Client: How does a binder grip an exposed strand edge, where backbone groups need hydrogen bonds, neighbouring side chains are greasy, and the flanking loops are charged?

The target is cell shape determination protein CcmA from Bacteria division WOR-3: MAKNRSESKLDTVIGPDTTIKGDIRIAGSLRLDGQVEGKIDAGETFLAGPKSFLKGELHCRDAVIAGRVEADVFAKETVELQTGSQVFGNINCKGLIIQKDSFFEGSCSMSKGQEDVAQSG

The starting design is a 90-residue minibinder: SKEEEKKIMKIMQKLIKFHAKYRKYIPKLILNEGSGEIDIPMPAKEDLKNNPKFRKELKELLEETAKIAKEAGNKELYEDMLEKIKEVEQ

Here is the predicted structure of the unmutated complex.
Amino acid sequence: MAKNRSESKLDTVIGPDTTIKGDIRIAGSLRLDGQVEGKIDAGETFLAGPKSFLKGELHCRDAVIAGRVEADVFAKETVELQTGSQVFGNINCKGLIIQKDSFFEGSCSMSKGQEDVAQSG
Amino acid sequence: SKEEEKKIMKIMQKLIKFHAKYRKYIPKLILNEGSGEIDIPMPAKEDLKNNPKFRKELKELLEETAKIAKEAGNKELYEDMLEKIKEVEQ
Repeated sequence: MAKNRSESKLDTVIGPDTTIKGDIRIAGSLRLDGQVEGKIDAGETFLAGPKSFLKGELHCRDAVIAGRVEADVFAKETVELQTGSQVFGNINCKGLIIQKDSFFEGSCSMSKGQEDVAQSG
Repeated sequence: SKEEEKKIMKIMQKLIKFHAKYRKYIPKLILNEGSGEIDIPMPAKEDLKNNPKFRKELKELLEETAKIAKEAGNKELYEDMLEKIKEVEQ
């Protein structure tokens, strides 16, 4: 029995009128309601609201996506595509939940904790 | 095995595309490689009855998944798929 649970700490909320071009690194969880073009690295949960837009690359532990994501997604655990979401790109995760009326166009790779970025050989 | 892993990922891609095509009828799709879980909660009986093309394609995917599960020795997934195939046939 696990003796504790890591709680997601919401470090940052990017509001609906915010546009960011660049790379963002957050130790805990991030809620995106605006627009980001670039790389997001969240240590815990990435939450994309229904009007959000991400273009680029996402690294996180878990992702819950209700908005539009045009990105390669690298989640250590679970990705959930909520109703109304639109995702274009490749998803790497351990578990994928696709809700009713979500849209995903791309590929999903599932690996058990090994990094798939192989050194060139 | 690596070949079995490739077959499983291939069926998962097919299920993802199937969900995209029929997303209004499928309550959700759960895919988890760590646990070996592939779960497609059964659609409403009315949707299966009223949409024979959807019903036929669902049955074919369940049969393909069952075959791969049997070849991979995944008894739990195999038995779950057989039960769902019987439900679709009713």

Consultant: The binder's first strand pairs with the target's backbone at L96 and I98, while its first helix covers target L96, I98, F104 and M110. All structures and effects of replacements here are inferred from computed predictions, not measured.

Client: For the first step, is the binder weaker or stronger with R23->A + E33->M + G34->E?

Consultant: Stronger, by prediction, so this becomes the current lead. Binder position 23 trades contact with target F103 for a backbone hydrogen bond to D101. In the loop after the binder's strand, M33 adds contact with target S111, and E34 forms a salt bridge with target K94, despite the nearby negative E77. This step alone cannot apportion the credit.

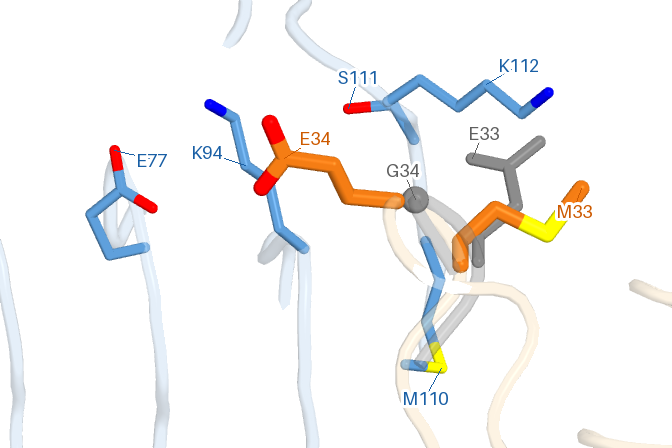
E33->M + G34->E, with old side chains gray, new ones orange, and target E77, K94, M110, S111 and K112 blue. The close-ups each come from a single predicted structure, whose polar contacts are dashed; a bond that most other predictions lack is treated as absent in the text.

Client: What happens to binding in the I30->T variant?

Consultant: It likely goes down. On the binder's strand, isoleucine rests against target I97, which the smaller, polar threonine hardly reaches. The helix's Q13 also loses its hydrogen bond to target C108. I30 stays.

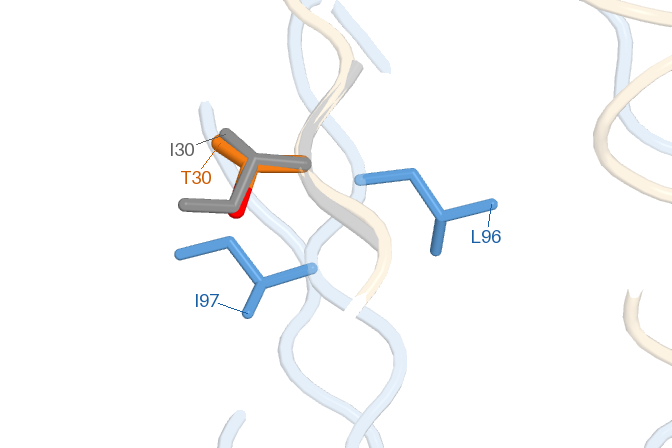
I30->T beside target L96 and I97.

Client: What's the effect of L31->F on binding?

Consultant: Negative, and strongly so in the prediction. This strand leucine pairs with the backbone of target L96 and leans on M110. Phenylalanine yields no reliable bound arrangement, perhaps because its ring cannot fit without disturbing that pairing.

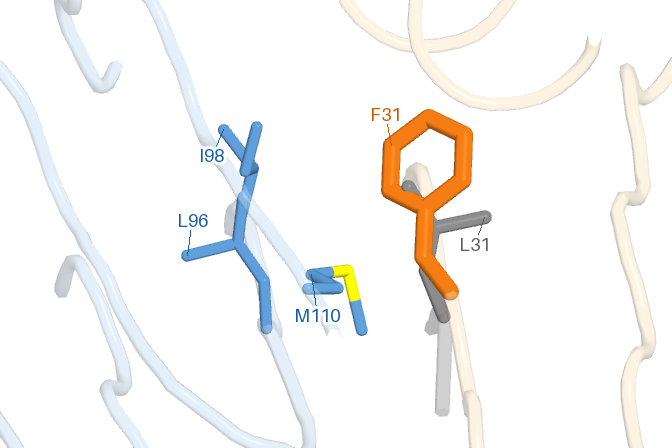
L31->F with target L96, I98 and M110.

Client: What's the likely effect of H19->R?

Consultant: Likely a large loss in binding. From the helix, histidine lies against target I98 and hydrogen-bonds to the backbone of Q99. With arginine the binder cannot be placed with confidence; a long, charged side chain may not reproduce that fit.

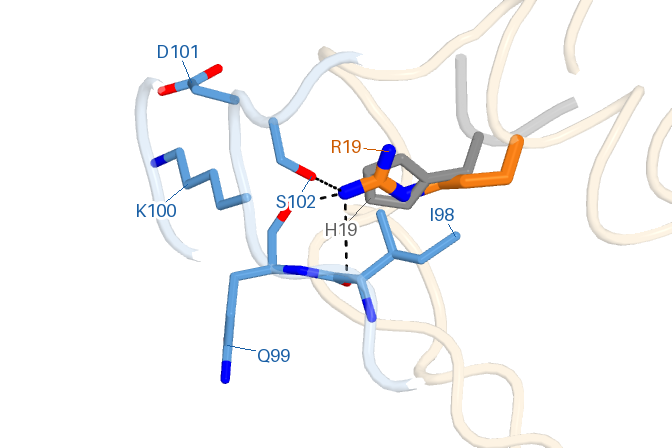
H19->R near target I98, Q99 and K100.

Client: Which way does M9->Q shift affinity?

Consultant: Upward; affinity likely rises. The helix methionine touches target M110, whereas glutamine hydrogen-bonds to that residue's backbone, plausibly satisfying an exposed polar group. Binder E34 also gains contact with target K112. Q9 joins the current lead.

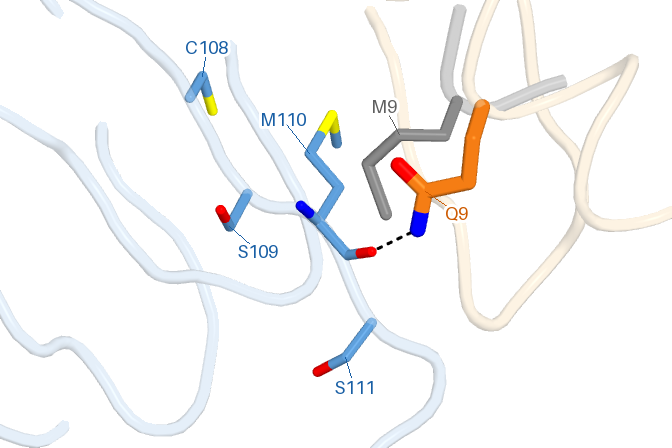
M9->Q alongside target C108, S109, M110 and S111.

Client: If I30->T goes into this new lead, is the complex more or less stable?

Consultant: Less stable, as modelled. Threonine again gives up the packing against target I97, this time with no loss elsewhere, which points to that nonpolar contact as the cause.

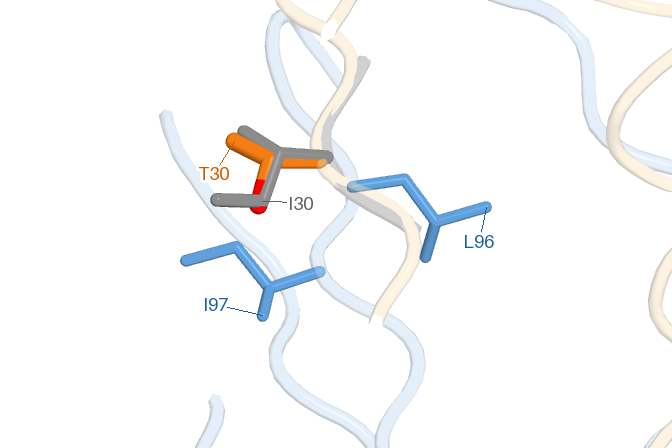
I30->T next to target L96 and I97.

Client: Weaker or stronger with M12->F?

Consultant: Predicted weaker. Both side chains reach from the helix to target M110, though binder E5 loses its packing against target K112. The contacts explain little here; flexible methionine may simply fit better than a rigid ring.

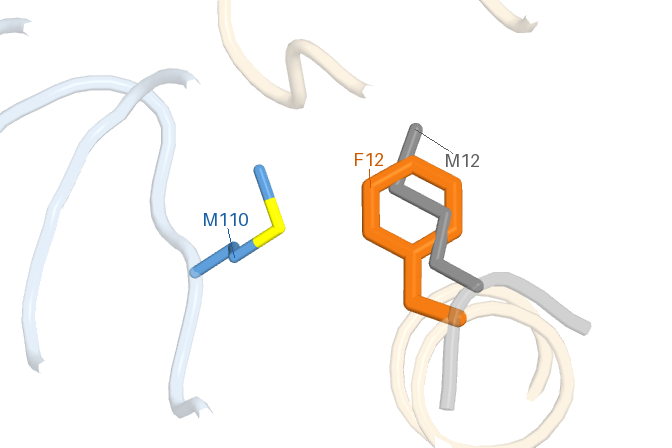
M12->F with target M110.

Client: What happens to binding with N32->Y?

Consultant: It likely falls sharply. The strand's asparagine sits against target G95, while tyrosine only grazes K94 and G95. Binder Q9 loses its bond to target M110, and binder E5 its packing on target K112, suggesting that the bulky ring shifts the interface.

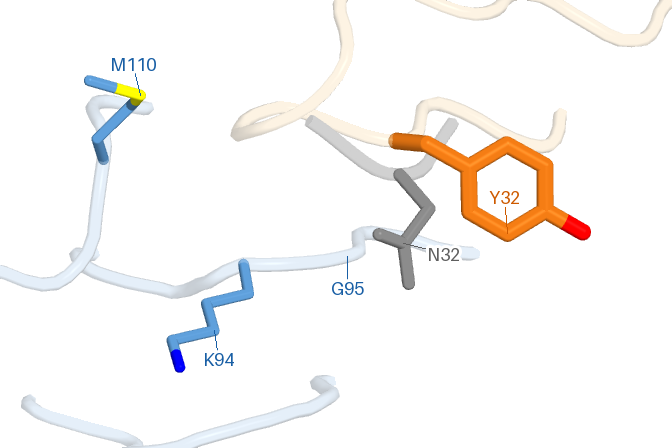
N32->Y near target K94, G95 and M110.

Client: And the effect of N32->D?

Consultant: Negative, with a large predicted drop. Aspartate also loses the close fit on target G95. Binder Q9 gains contact with target M110, but binder E5 and E34 lose packing against the target's lysines. Since aspartate matches asparagine in size, bulk cannot explain both results; the neutral amide seems to matter.

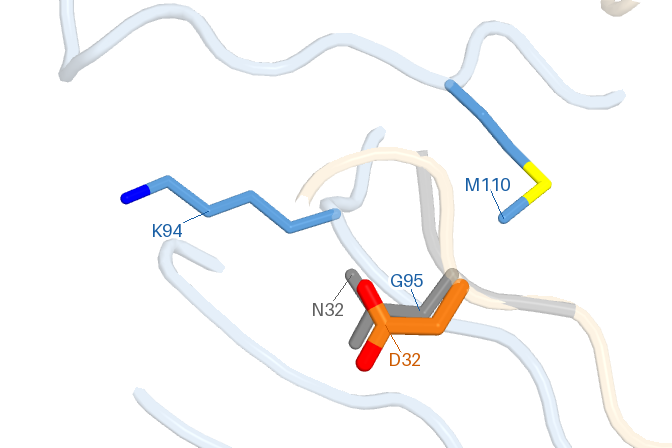
N32->D near target K94, G95 and M110.

Client: What's the likely effect of A20->L?

Consultant: Likely a loss in binding. The helix alanine scarcely reaches target F104, and leucine does pack there, but binder H19 loses its hydrogen bond to target Q99. The added bulk may push that neighbour out of position.

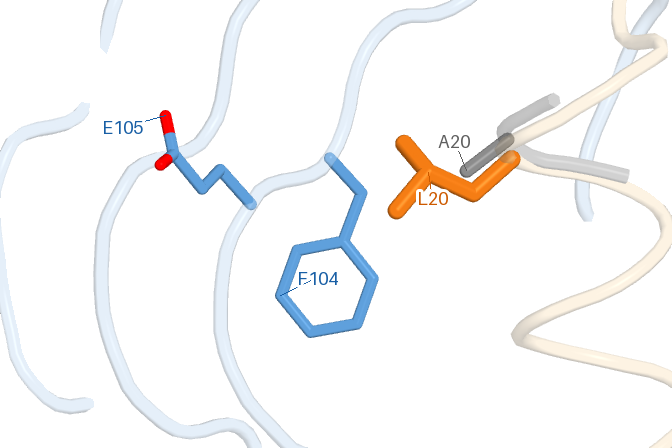
A20->L beside target F104 and E105.

Client: In which direction does M33->R move affinity?

Consultant: Downward; it likely drops steeply. Either loop residue keeps the backbone bond to target K94 and touches M110, S111 and K112, although binder E34 loses contact with that last lysine. Such similar contacts hardly explain the drop. Positive charge near two target lysines is a plausible cost.

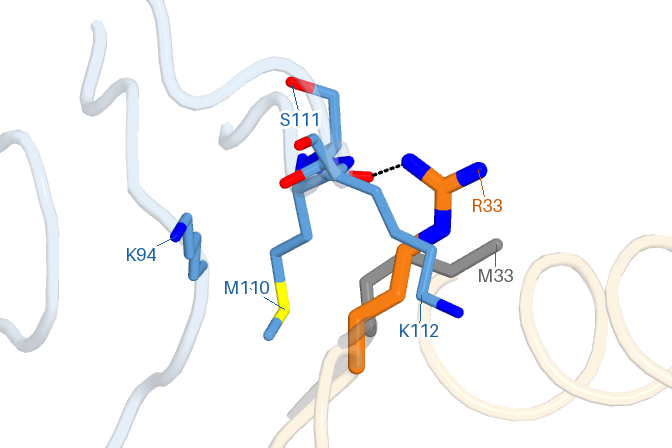
M33->R among target K94, M110, S111 and K112.

Client: With E34->G, would the complex be more or less stable?

Consultant: Much less stable, by prediction. Restoring glycine to this loop removes the salt bridge to target K94 and the packing on K94 and K112. This isolates one replacement from the first step and supports a real contribution from E34.

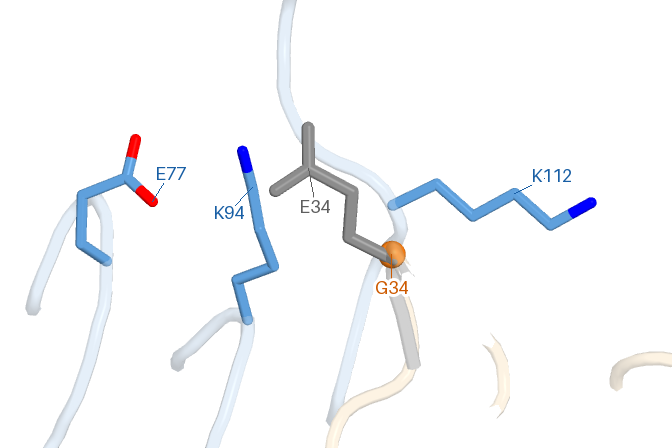
E34->G with target E77, K94 and K112.

Client: Weaker or stronger with E34->S?

Consultant: Weaker, as computed, though less severely than with glycine. Serine still touches target K94 and K112 but forms no salt bridge. Together, these steps suggest that both contact and negative charge count. E34 stays.

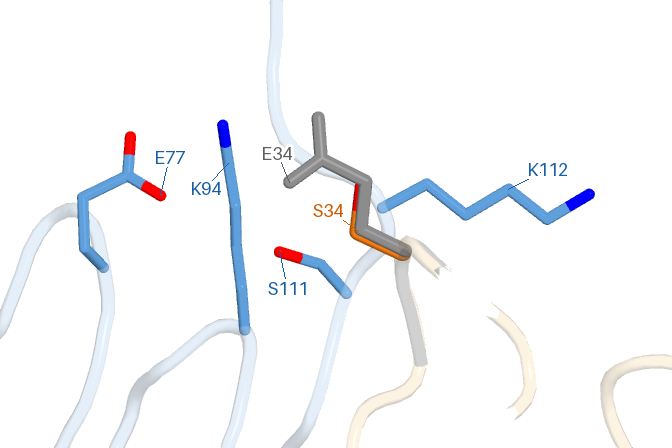
E34->S with target E77, K94, S111 and K112.

Client: What happens to binding in the H19->I variant?

Consultant: It likely goes far down, and no dependable complex emerges. Isoleucine is greasy enough for target I98, but its side chain cannot supply histidine's hydrogen bond to Q99. Given the arginine result, this position appears to need histidine's shape and polarity together.

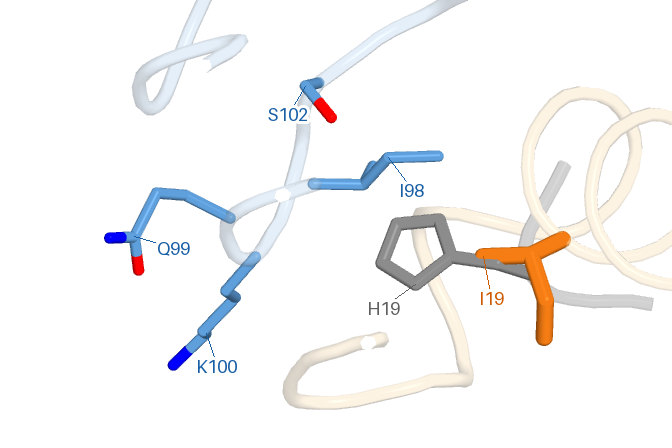
H19->I near target I98, Q99, K100 and S102.

Client: What does K28->M do to binding?

Consultant: Positive, in the prediction, and M28 enters the current lead. Both strand residues lie against target I97 and Q99, and binder E34 even loses contact with target K112, so the contacts don't explain the gain. An uncharged chain may suit the target's greasy I97 better.

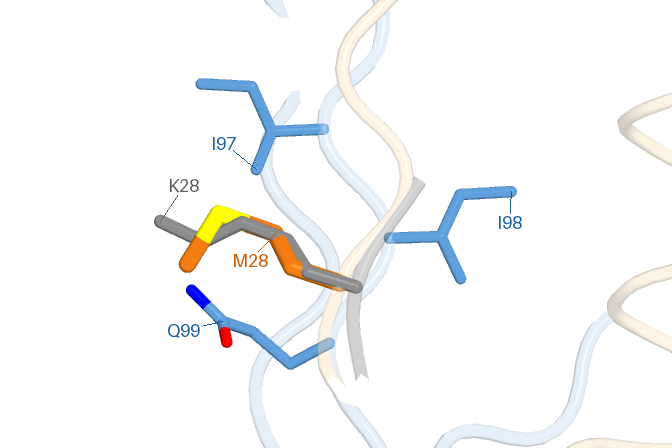
K28->M alongside target I97, I98 and Q99.

Client: With M28 in place, what's the likely effect of I30->T?

Consultant: Likely a loss again. Contact with target I97 fades, and a new hydrogen bond from binder H19 to the backbone of target I98 apparently does not compensate. I30 is retained.

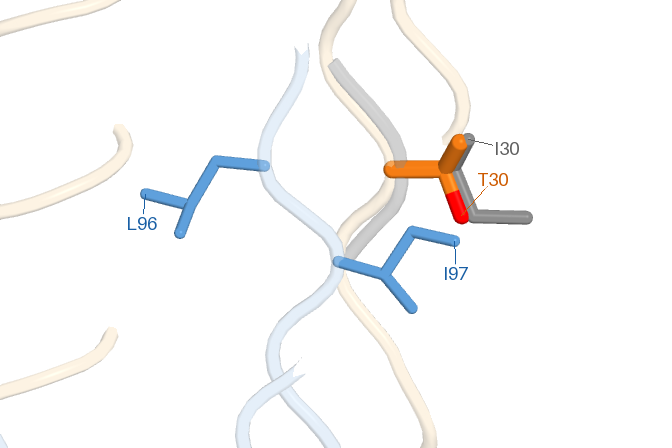
I30->T with target L96 and I97.

Client: Which way does P41->E shift affinity?

Consultant: Upward; affinity likely rises, and E41 is carried forward. Neither residue in this binder loop makes a lasting contact with the target, so the interface offers no explanation. Altered loop flexibility or overall charge is only a guess.

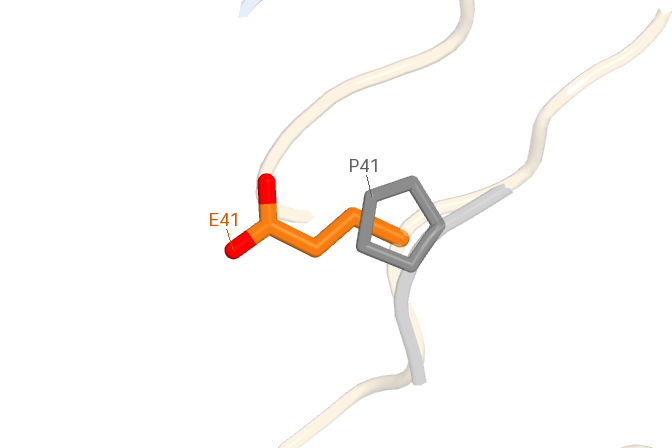
P41->E, with no target residue close enough to draw.

Client: Which design comes out best overall?

Consultant: The one carrying M9->Q + R23->A + K28->M + E33->M + G34->E + P41->E. Its interface is confidently modelled, and it is predicted to bind far better than the start: SKEEEKKIQKIMQKLIKFHAKYAKYIPMLILNMESGEIDIEMPAKEDLKNNPKFRKELKELLEETAKIAKEAGNKELYEDMLEKIKEVEQ

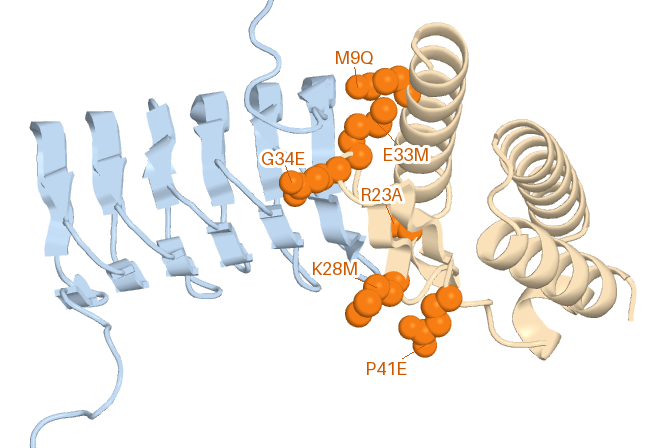
The whole final complex, target pale blue and binder pale orange, with side chains that differ from the start as orange spheres.

Client: So what does this target want from a binder?

Consultant: The predictions favor backbone pairing along the target's edge, with binder A23, P27, L29, L31 and M33 bonding to target D101, K100, I98, L96 and K94 respectively. On the binder's strand, they prefer nonpolar M28 and I30 over target I97, leucine at 31 against target M110, and neutral asparagine at 32 against target G95. The following loop does best with methionine at 33 and an acidic residue at 34, facing target K94.

On the helix, binder M12 and I16 cover the hydrophobic patch, while Q9, Q13 and H19 hydrogen-bond to the target's backbone and E5 forms a salt bridge with target K112. The predictions argue against aromatic rings at binder positions 12, 31 and 32, extra bulk at 20, threonine at 30, negative charge at 32, positive charge at 33, and giving up H19 or E34.